Substitutions in a nanobody against a CENP-V/GFA domain protein

The target is a CENP-V/GFA domain-containing protein from the mushroom family Agaricaceae, and the sequence here may be just one domain of it. The site is a largely hydrophobic patch of strands, bordered by loops carrying polar and charged side chains. All structures and binding effects below are computed, and would need confirming by experiment.

Target sequence: MSTVKPGTCLCKTIRYEVTGDPFHYVLCHCDNCKRAAGSAFMAHSYWKPEQLKITQGEPSIRHYSDNDTQSGNTIIRSFCFICGSSLFVKAAKGDFMIAQPGAIEGHQAWTPKKEVFAESRAAWLRDIAFASNKAKL

Starting nanobody: QVQLQESGGGLVQAGGSLRLSCAASGITVRLSTMAWYRQTPGKQRERIAIIGRDGSTKYVDSVKGRFTISRDDAKNTMYLQMNSLIPEDTAVYYCNLDPQDLFSVEDFWGRGTQVTVSS

Co-folded model of the target and the binder:
């Protein structure tokens, strides 16, 4: 539980540490998240304030207030202004932070608990998820 | 505060029909993913029908063709129409609502309504 793992942006200017495991993990298929990630979905790992600490490069972090969301909530997206890596997401109001797990060492051990906006999921993604698990339809 | 209240359960003869309702307060059903679950004693709660934000529906094989999930946004209520009931459908039925929001970590649940199908 007390394991510390590093997280970084692509250029390594921004560095942070997470302690323990995320308390939630979600895949989001909404259009804004896909656009922000440049991907078929955006992965979100959830951290309490005491679990995540920025250790280097904080002046290189930029924030974008995403006011045009399907939920109606303002989402603050944080990224490295040098290399463009998406790093964090938070509500305007809230006491936890979302970090994109791809930037965190050891993220492969974490399994998403759920997905949101599944009606917008790319059709081929379902095939990938079932390739190792031949579940009946 | 968010509350979900199931109703419409009861005793019915095999081959009969029931319509379950789940009235929501404190949250709008229109923007949520909602589902019906059921649980028999000694077994795990099973999701049997789901309705997405876009109105799309999915069912487990054991109820497909017999049960229909629907949602009435104006009444802020979800329904489960259960036809051709068999004794194996006897269970407590639960309403589930997922707000589909990154910052609403937990789903909401009703307290359940008993459905008993007699042979």
């Amino acid at each position: 539980m007390s394991t510390v793992k590093p997280g970084t942006c692509l250029c390594k200017t921004i560095r942070y540490e997470v302690t323990g495991d995320p308390f939630h993990y979600v895949l989001c298929h909404c259009d804004n998240c896909k656009r922000a990630a440049g991907s078929a979905f955006m992965a979100h790992s959830y951290w309490k304030p005491e679990q995540l600490k920025i250790t280097q490069g904080e002046p290189s972090i930029r924030h974008y207030s995403d006011n045009d969301t399907q939920s109606g909530n303002t989402i603050i997206r944080s990224f490295c202004f040098i290399c463009g890596s998406s790093l964090f997401v938070k509500a305007a109001k809230g006491d936890f932070m979302i970090a994109q797990p791809g930037a965190i060492e050891g993220h492969q051990a974490w399994t998403p608990k759920k997905e949101v906006f599944a009606e917008s999921r790319a059709a081929w993604l379902r095939d990938i998820a079932f390739a190792s698990n031949k579940a009946k339809l | 505060q968010v509350q979900l209240q199931e109703s419409g359960g009861g005793l019915v003869q095999a081959g009969g029909s029931l319509r379950l309702s789940c009235a929501a307060s404190g949250i709008t059903v229109r923007l949520s993913t909602m589902a019906w679950y059921r649980q028999t004693p000694g077994k795990q709660r099973e999701r049997i029908a789901i309705i997405g934000r876009d109105g799309s529906t999915k069912y487990v094989d054991s109820v497909k063709g017999r049960f229909t999930i629907s949602r009435d946004d104006a009444k802020n209520t979800m329904y489960l129409q259960m036809n051709s009931l068999i004794p194996e459908d006897t269970a407590v039925y639960y309403c589930n609502l997922d707000p589909q929001d990154l910052f609403s970590v937990e789903d909401f649940w009703g307290r359940g309504t008993q459905v008993t199908v007699s042979s």

Numbering runs sequentially along each chain, with no antibody scheme. Each design is made from, and compared with, the baseline, meaning the best design so far.

The first design combines Asp98His and Phe103Ile in the nanobody's CDR3. Asp98 forms a salt bridge with target Lys114, while Phe103 nestles among target Ile75, Val89, Lys90, Ala91, Phe96 and Ile98. The pair is predicted to make a far poorer binder than the baseline. The variant cannot be placed reliably on the target, and either the lost charge or the lost ring could be responsible.

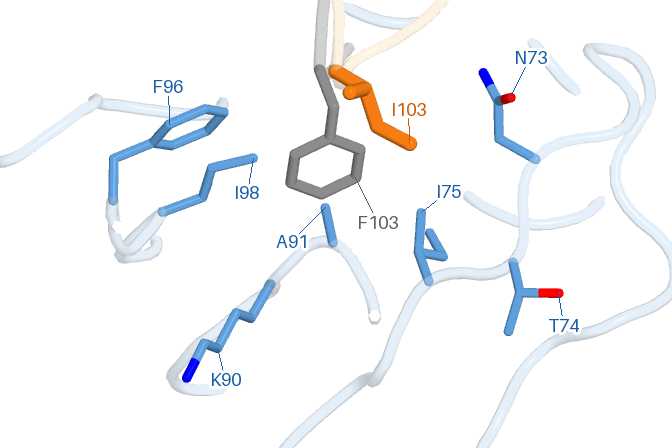
Phe103Ile near Ile75, Ala91 and Phe96, with the old side chain gray, the new one orange and target residues blue. The close-ups each come from a single predicted structure, whose polar contacts are dashed; the description keeps to bonds found in a majority of the models.

Next is Asp101Gly, at a CDR3 residue that hydrogen bonds to target Asn73. After this substitution, the binder is predicted to lose affinity. Its position on the target becomes uncertain. Glycine has no side chain to make that bond, and may also loosen the loop.

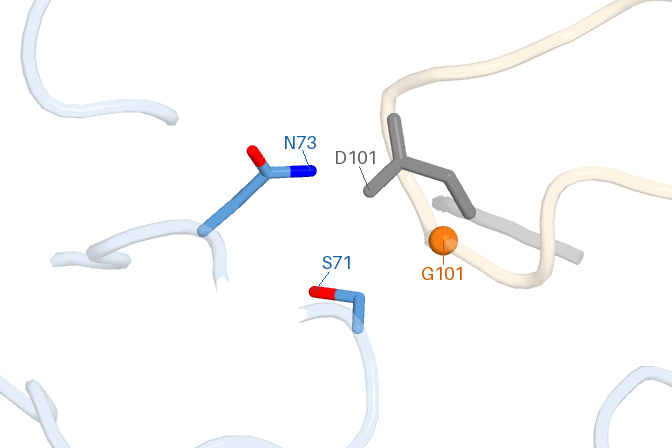
Asp101Gly beside target Ser71 and Asn73.

Val105Gln replaces a CDR3 side chain resting against target His24, Tyr46 and Phe96. Given this substitution, the nanobody is predicted to bind worse. No dependable binding mode emerges, but a polar amide plausibly suits these aromatic rings less than compact, greasy valine does.

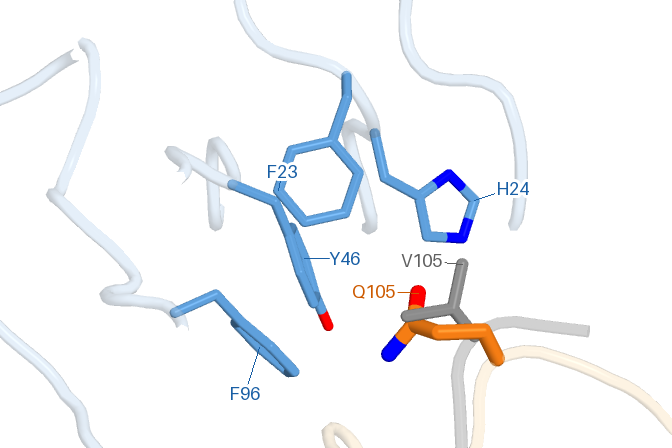
Val105Gln with target His24, Tyr46 and Phe96.

Ser56Arg in CDR2 comes with Ser104Ile in CDR3. Ser56 has no consistent contact with the target, and Ser104 only grazes its Lys114. This variant is predicted to be a stronger binder, and becomes the baseline. Neither new side chain engages the target consistently, so the contacts do not explain the gain.

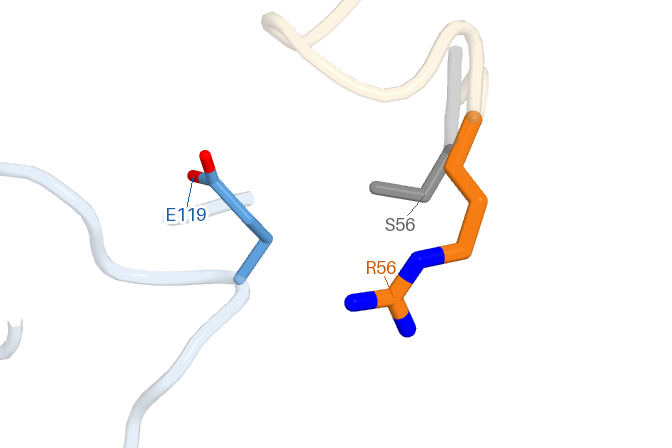
Ser56Arg near target Glu119.

The following design pairs Gln100Lys with Phe103Tyr. Gln100, in CDR3, lies against target Val116 and hydrogen bonds to the backbone of target Phe117, while Phe103 fills its hydrophobic pocket. The computed result is a large loss in affinity. With no trustworthy arrangement to inspect, both the replaced amide and the added hydroxyl are suspects.

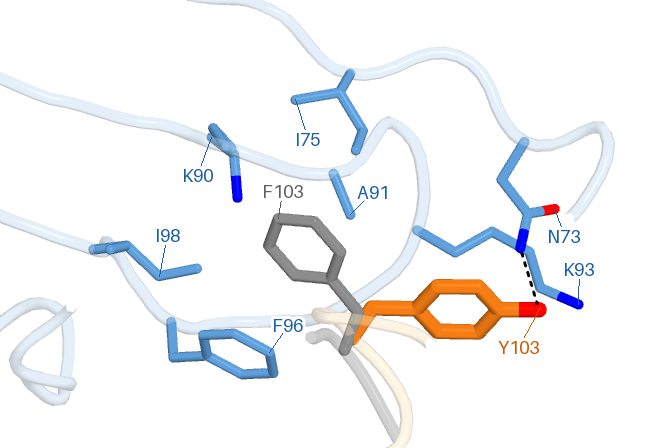
Phe103Tyr among target Asn73, Ile75, Ala91 and Phe96.

Phe103Ser, on its own, changes the ring that reaches target Ile75, Val89, Phe96 and their neighbours. It is expected to give a much poorer binder than the baseline. The complex is no longer well defined, presumably because small, polar serine leaves the pocket empty.

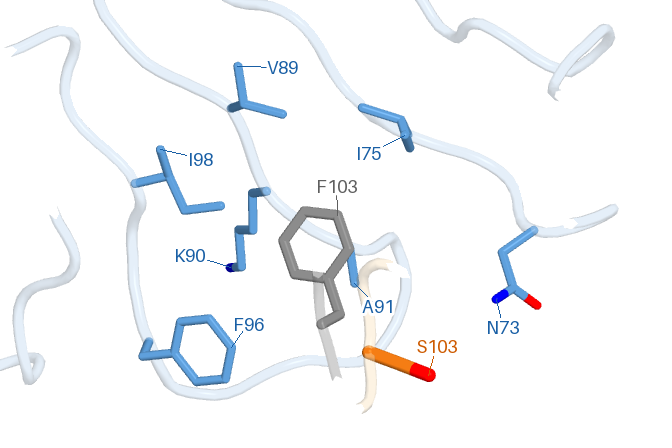
Phe103Ser laid onto the earlier design's pose, with target Ile75, Val89, Phe96 and Ile98.

Ser32Asn in CDR1 is tried with Gly52Ser in CDR2. Ser32 makes no regular contact, and Gly52 just brushes target Leu137. After these substitutions, the binder is expected to gain affinity, and both are carried forward. Neither new residue holds on to the target. An effect on loop shape is possible, but cannot be assigned to either one.

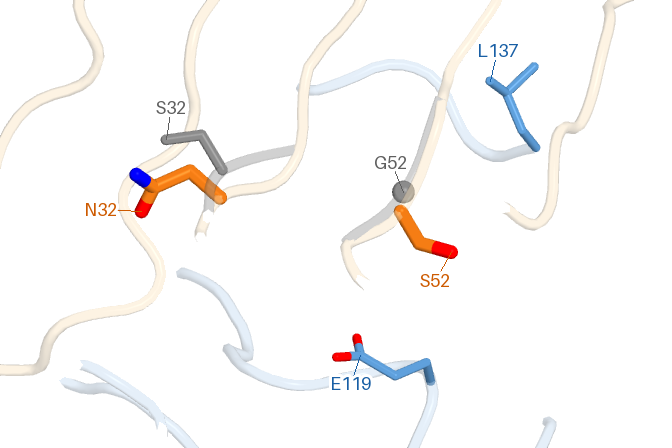
Gly52Ser and Ser32Asn, with target Glu119 and Leu137.

Asp98Glu lengthens the acid that pairs with target Lys114. With it, the nanobody is predicted to bind about as well as before, so the baseline stays. Glu98 forms its salt bridge with target Lys134 instead, and binder Val105 loses touch with target Phe96. Trading one lysine for another may be why little changes.

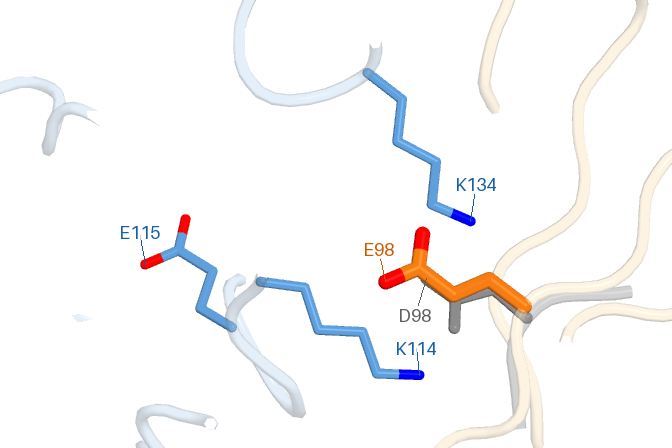
Asp98Glu with target Lys114, Glu115 and Lys134.

Arg56Leu and Val105Ser come next. Arg56 now lightly touches target Glu119, and Val105 sits against target His24, Tyr46 and Phe96. This variant is predicted to be a much weaker binder. Leu56 finds no lasting partner, and Ser105 keeps only a faint contact with His24. The lost packing echoes Val105Gln, although removing the arginine may also contribute.

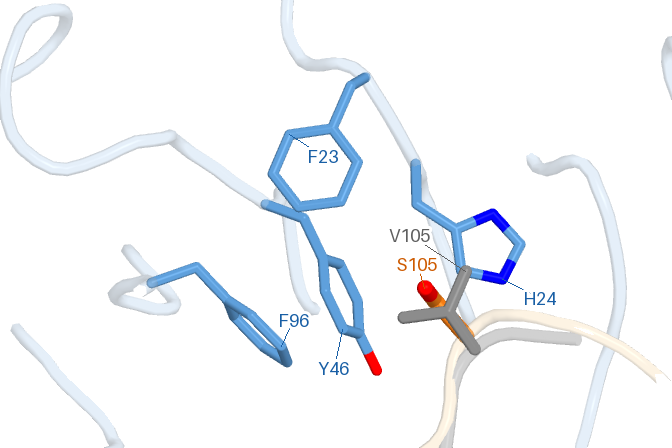
Val105Ser with target His24, Tyr46 and Phe96.

Asp101Leu and Leu102Gln alter adjacent CDR3 residues. Asp101 touches target Ser71 and bonds to Asn73, while Leu102 leans on target Val26 and His44 and makes a backbone hydrogen bond to Tyr46. The modelled outcome is a large drop in affinity. No clear docking geometry remains. The pair reverses the loop's polar and greasy pattern, probably mismatching one or both positions.

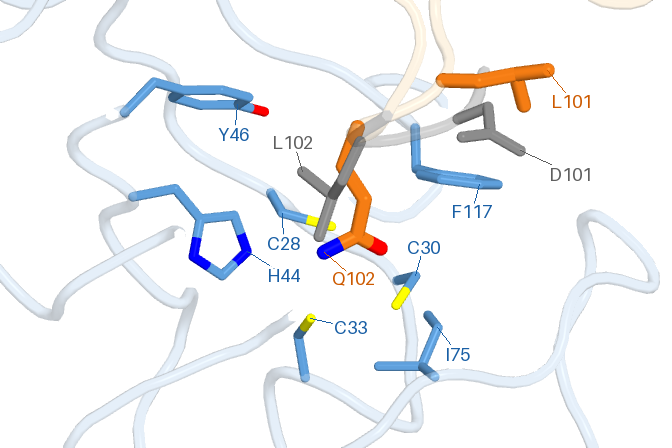
Leu102Gln and Asp101Leu near target His44, Tyr46, Ile75 and Phe117.

Arg53His is combined with Phe103Leu. Arg53, in CDR2, hydrogen bonds to target Gln70, lies along Phe117 and Glu119, and forms a salt bridge with the latter. Phe103 occupies its usual pocket. The predicted result is a poorer binder than the baseline. His53 merely rests on Glu119, and Leu103 reaches only target Ile75 and Ala91. Both replacements seem too small to cover the original surfaces.

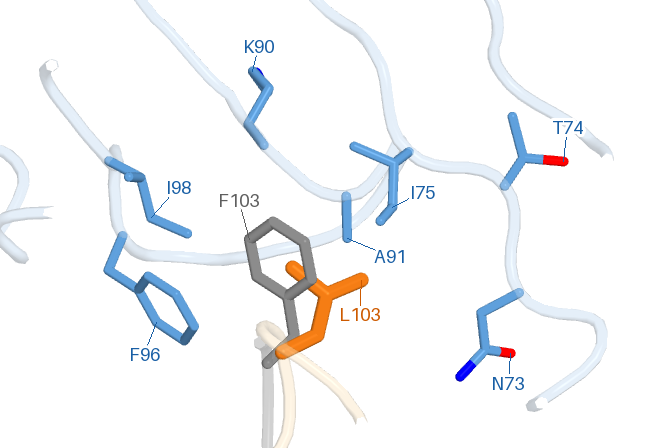
Phe103Leu with target Ile75, Ala91, Phe96 and Ile98.

Tyr59Leu in CDR2 accompanies Asp101Lys. Tyr59 has no stable target contact, whereas Asp101 meets target Ser71 and Asn73. After these substitutions, the binder is predicted to lose a great deal of affinity. Leu59 likewise stays clear. Lys101 still touches Ser71, but the Asn73 bond is gone, as is binder Arg53's bond to target Gln70. Lysine cannot accept a hydrogen bond as aspartate does, which may account for part of the loss.

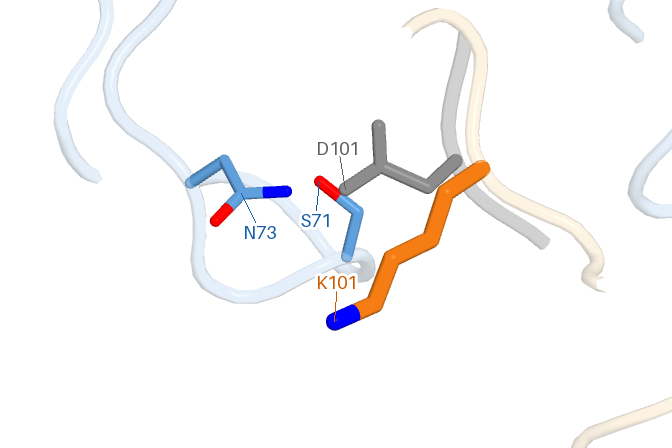
Asp101Lys beside target Ser71 and Asn73.

Ile50Asn in CDR2 is paired with Phe103Tyr. Ile50 does not regularly meet the target, while Phe103 lies deep in the interface. Given both, the nanobody is expected to bind worse. Asn50 skims target Leu137. Tyr103 keeps target Ile75, Ala91 and Phe96 and adds Asn73, but leaves Val89, Lys90 and Ile98, and binder Arg53 loses its Gln70 bond. The hydroxyl may be displacing the ring, though Asn50 could matter too.

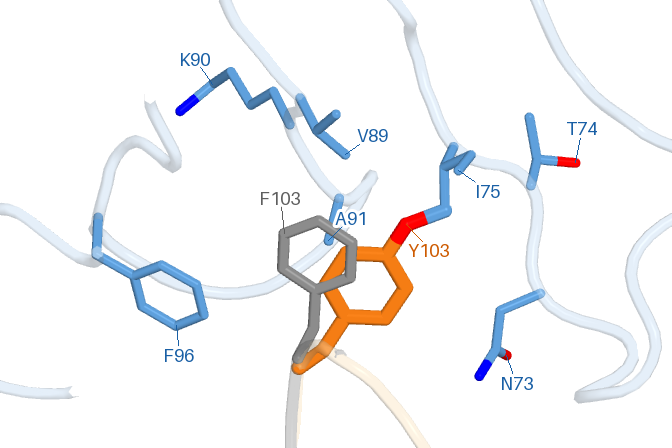
Phe103Tyr with target Asn73, Ile75, Val89 and Phe96.

Thr33Val swaps a hydroxyl for a methyl at a CDR1 position with no persistent target contact. This variant is predicted to be a stronger binder, and becomes the baseline. Val33 also stays off the target, so any benefit is presumably indirect, perhaps through better packing within the nanobody.

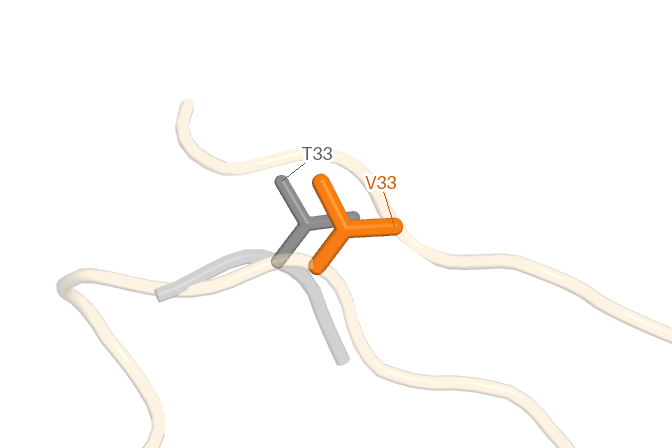
Thr33Val, with no target residue close enough to be drawn.

Leu102Ile comes with Asp107Pro, both in CDR3. Leu102 contacts target Val26, His44 and Ile98 and bonds through its backbone to Tyr46. Asp107, which began in a salt bridge with target Lys114, now only grazes it. The computed affinity is essentially unchanged, and the baseline stays. Ile102 keeps everything except Val26, while Pro107 sits clear. Apparently a similar aliphatic side chain serves at 102, and the acid at 107 is dispensable by now.

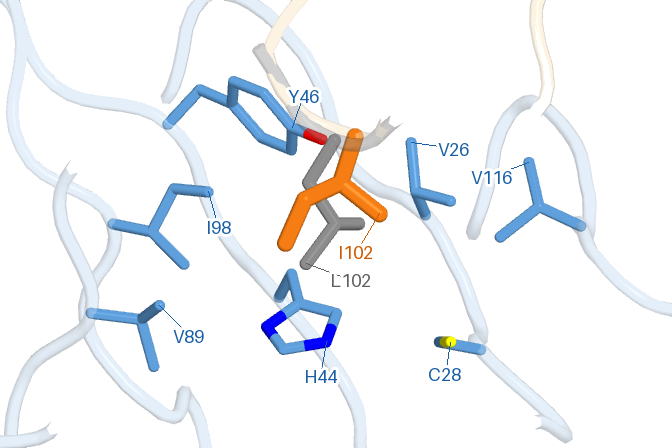
Leu102Ile with target Val26, His44, Tyr46 and Ile98.

Phe103Tyr is now tested alone, at the ring surrounded by target Ile75, Val89, Lys90, Ala91, Phe96 and Ile98. It is expected to make a poorer binder than the baseline. Tyr103 touches only target Asn73 and Ala91, and binder Leu102 loses target Ile98. The hydroxyl by itself is therefore a predicted liability, probably because the pocket is snug and nonpolar.

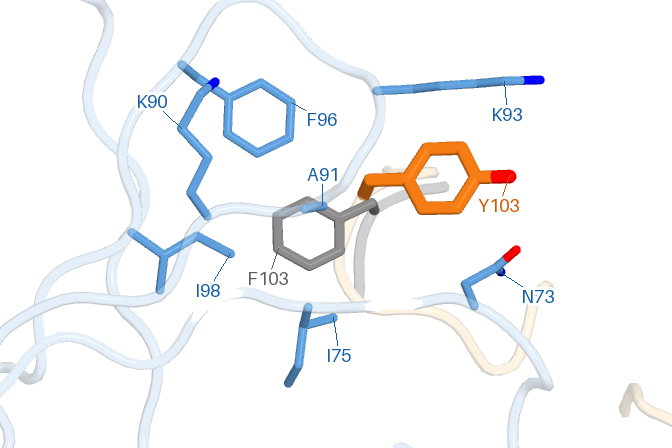
Phe103Tyr with target Asn73, Ile75, Ala91 and Ile98.

Arg53Ser and Asp54Tyr rework CDR2, where Arg53 engages target Gln70, Phe117 and Glu119, and Asp54 rests against Glu119. After these substitutions, the binder is expected to lose affinity. Ser53 hardly reaches Phe117 and Glu119. Tyr54 lies against both, and Glu119 gains hydrogen bonds from binder Ser52 and the backbones of Tyr54 and Arg56. These additions seemingly fail to make up for the arginine's salt bridge and reach.

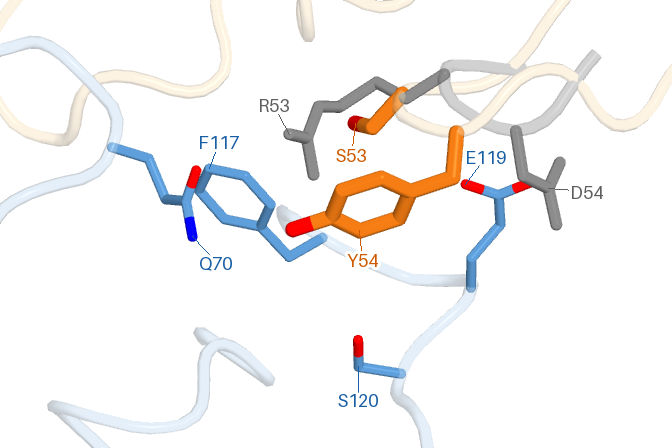
Arg53Ser and Asp54Tyr with target Gln70, Phe117 and Glu119.

Arg53Ser is also combined with Phe103Leu, changing both the salt bridge to target Glu119 and the ring in the pocket. The nanobody is predicted to bind far worse. Ser53 hydrogen bonds to Glu119, and Leu103 again reaches only target Ile75 and Ala91. Binder Val105 picks up target Phe23, while Leu102 loses Ile98. Weakening two separate anchors probably explains the size of the drop.

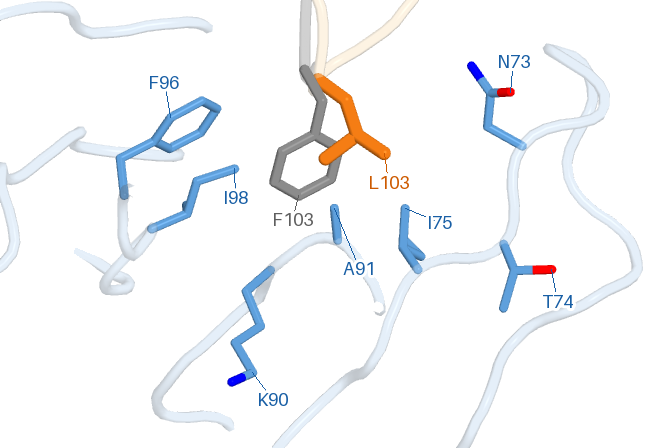
Phe103Leu with target Ile75, Ala91, Phe96 and Ile98.

The best design overall carries Ser32Asn, Thr33Val, Gly52Ser, Ser56Arg and Ser104Ile. It is predicted to bind far better than the start, with moderate confidence in the modelled interface. None of these residues makes a firm target contact, so the reason for the improvement remains unclear.

Final nanobody: QVQLQESGGGLVQAGGSLRLSCAASGITVRLNVMAWYRQTPGKQRERIAIISRDGRTKYVDSVKGRFTISRDDAKNTMYLQMNSLIPEDTAVYYCNLDPQDLFIVEDFWGRGTQVTVSS

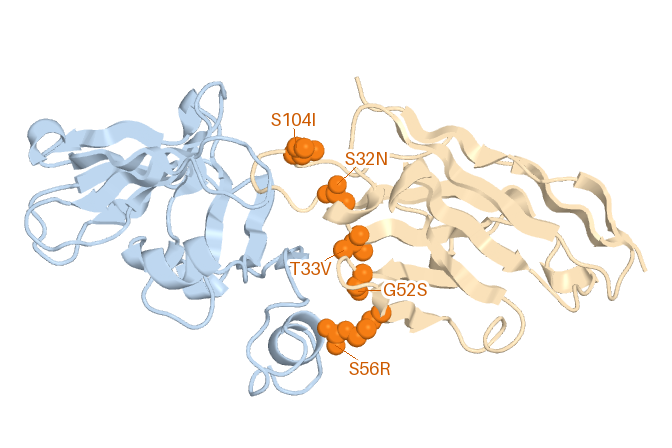
The final complex, with the target pale blue, the binder pale orange and side chains that differ from the start as orange spheres.

For this target, the predictions favor a hydrophobic CDR3 with polar contacts around it. Binder position 103 wants phenylalanine in the pocket around target Ile75, Val89 and Phe96. Position 102 suits leucine or isoleucine, with its backbone bonded to target Tyr46, and 105 suits valine against the target's aromatic rings. Around these, the models favor Asp101 for target Asn73, an acid at 98 for a target lysine, and Arg53 for target Glu119, although that arginine is never changed alone. Gln100, bonded to the target's Phe117 backbone, also seems worth keeping. They disfavor shrinking Phe103 or adding a hydroxyl to it, putting polar side chains at 105, and giving up the acid at 101. The predicted gains come from leaving these anchors intact and varying nearby loop positions that have little direct contact with the target.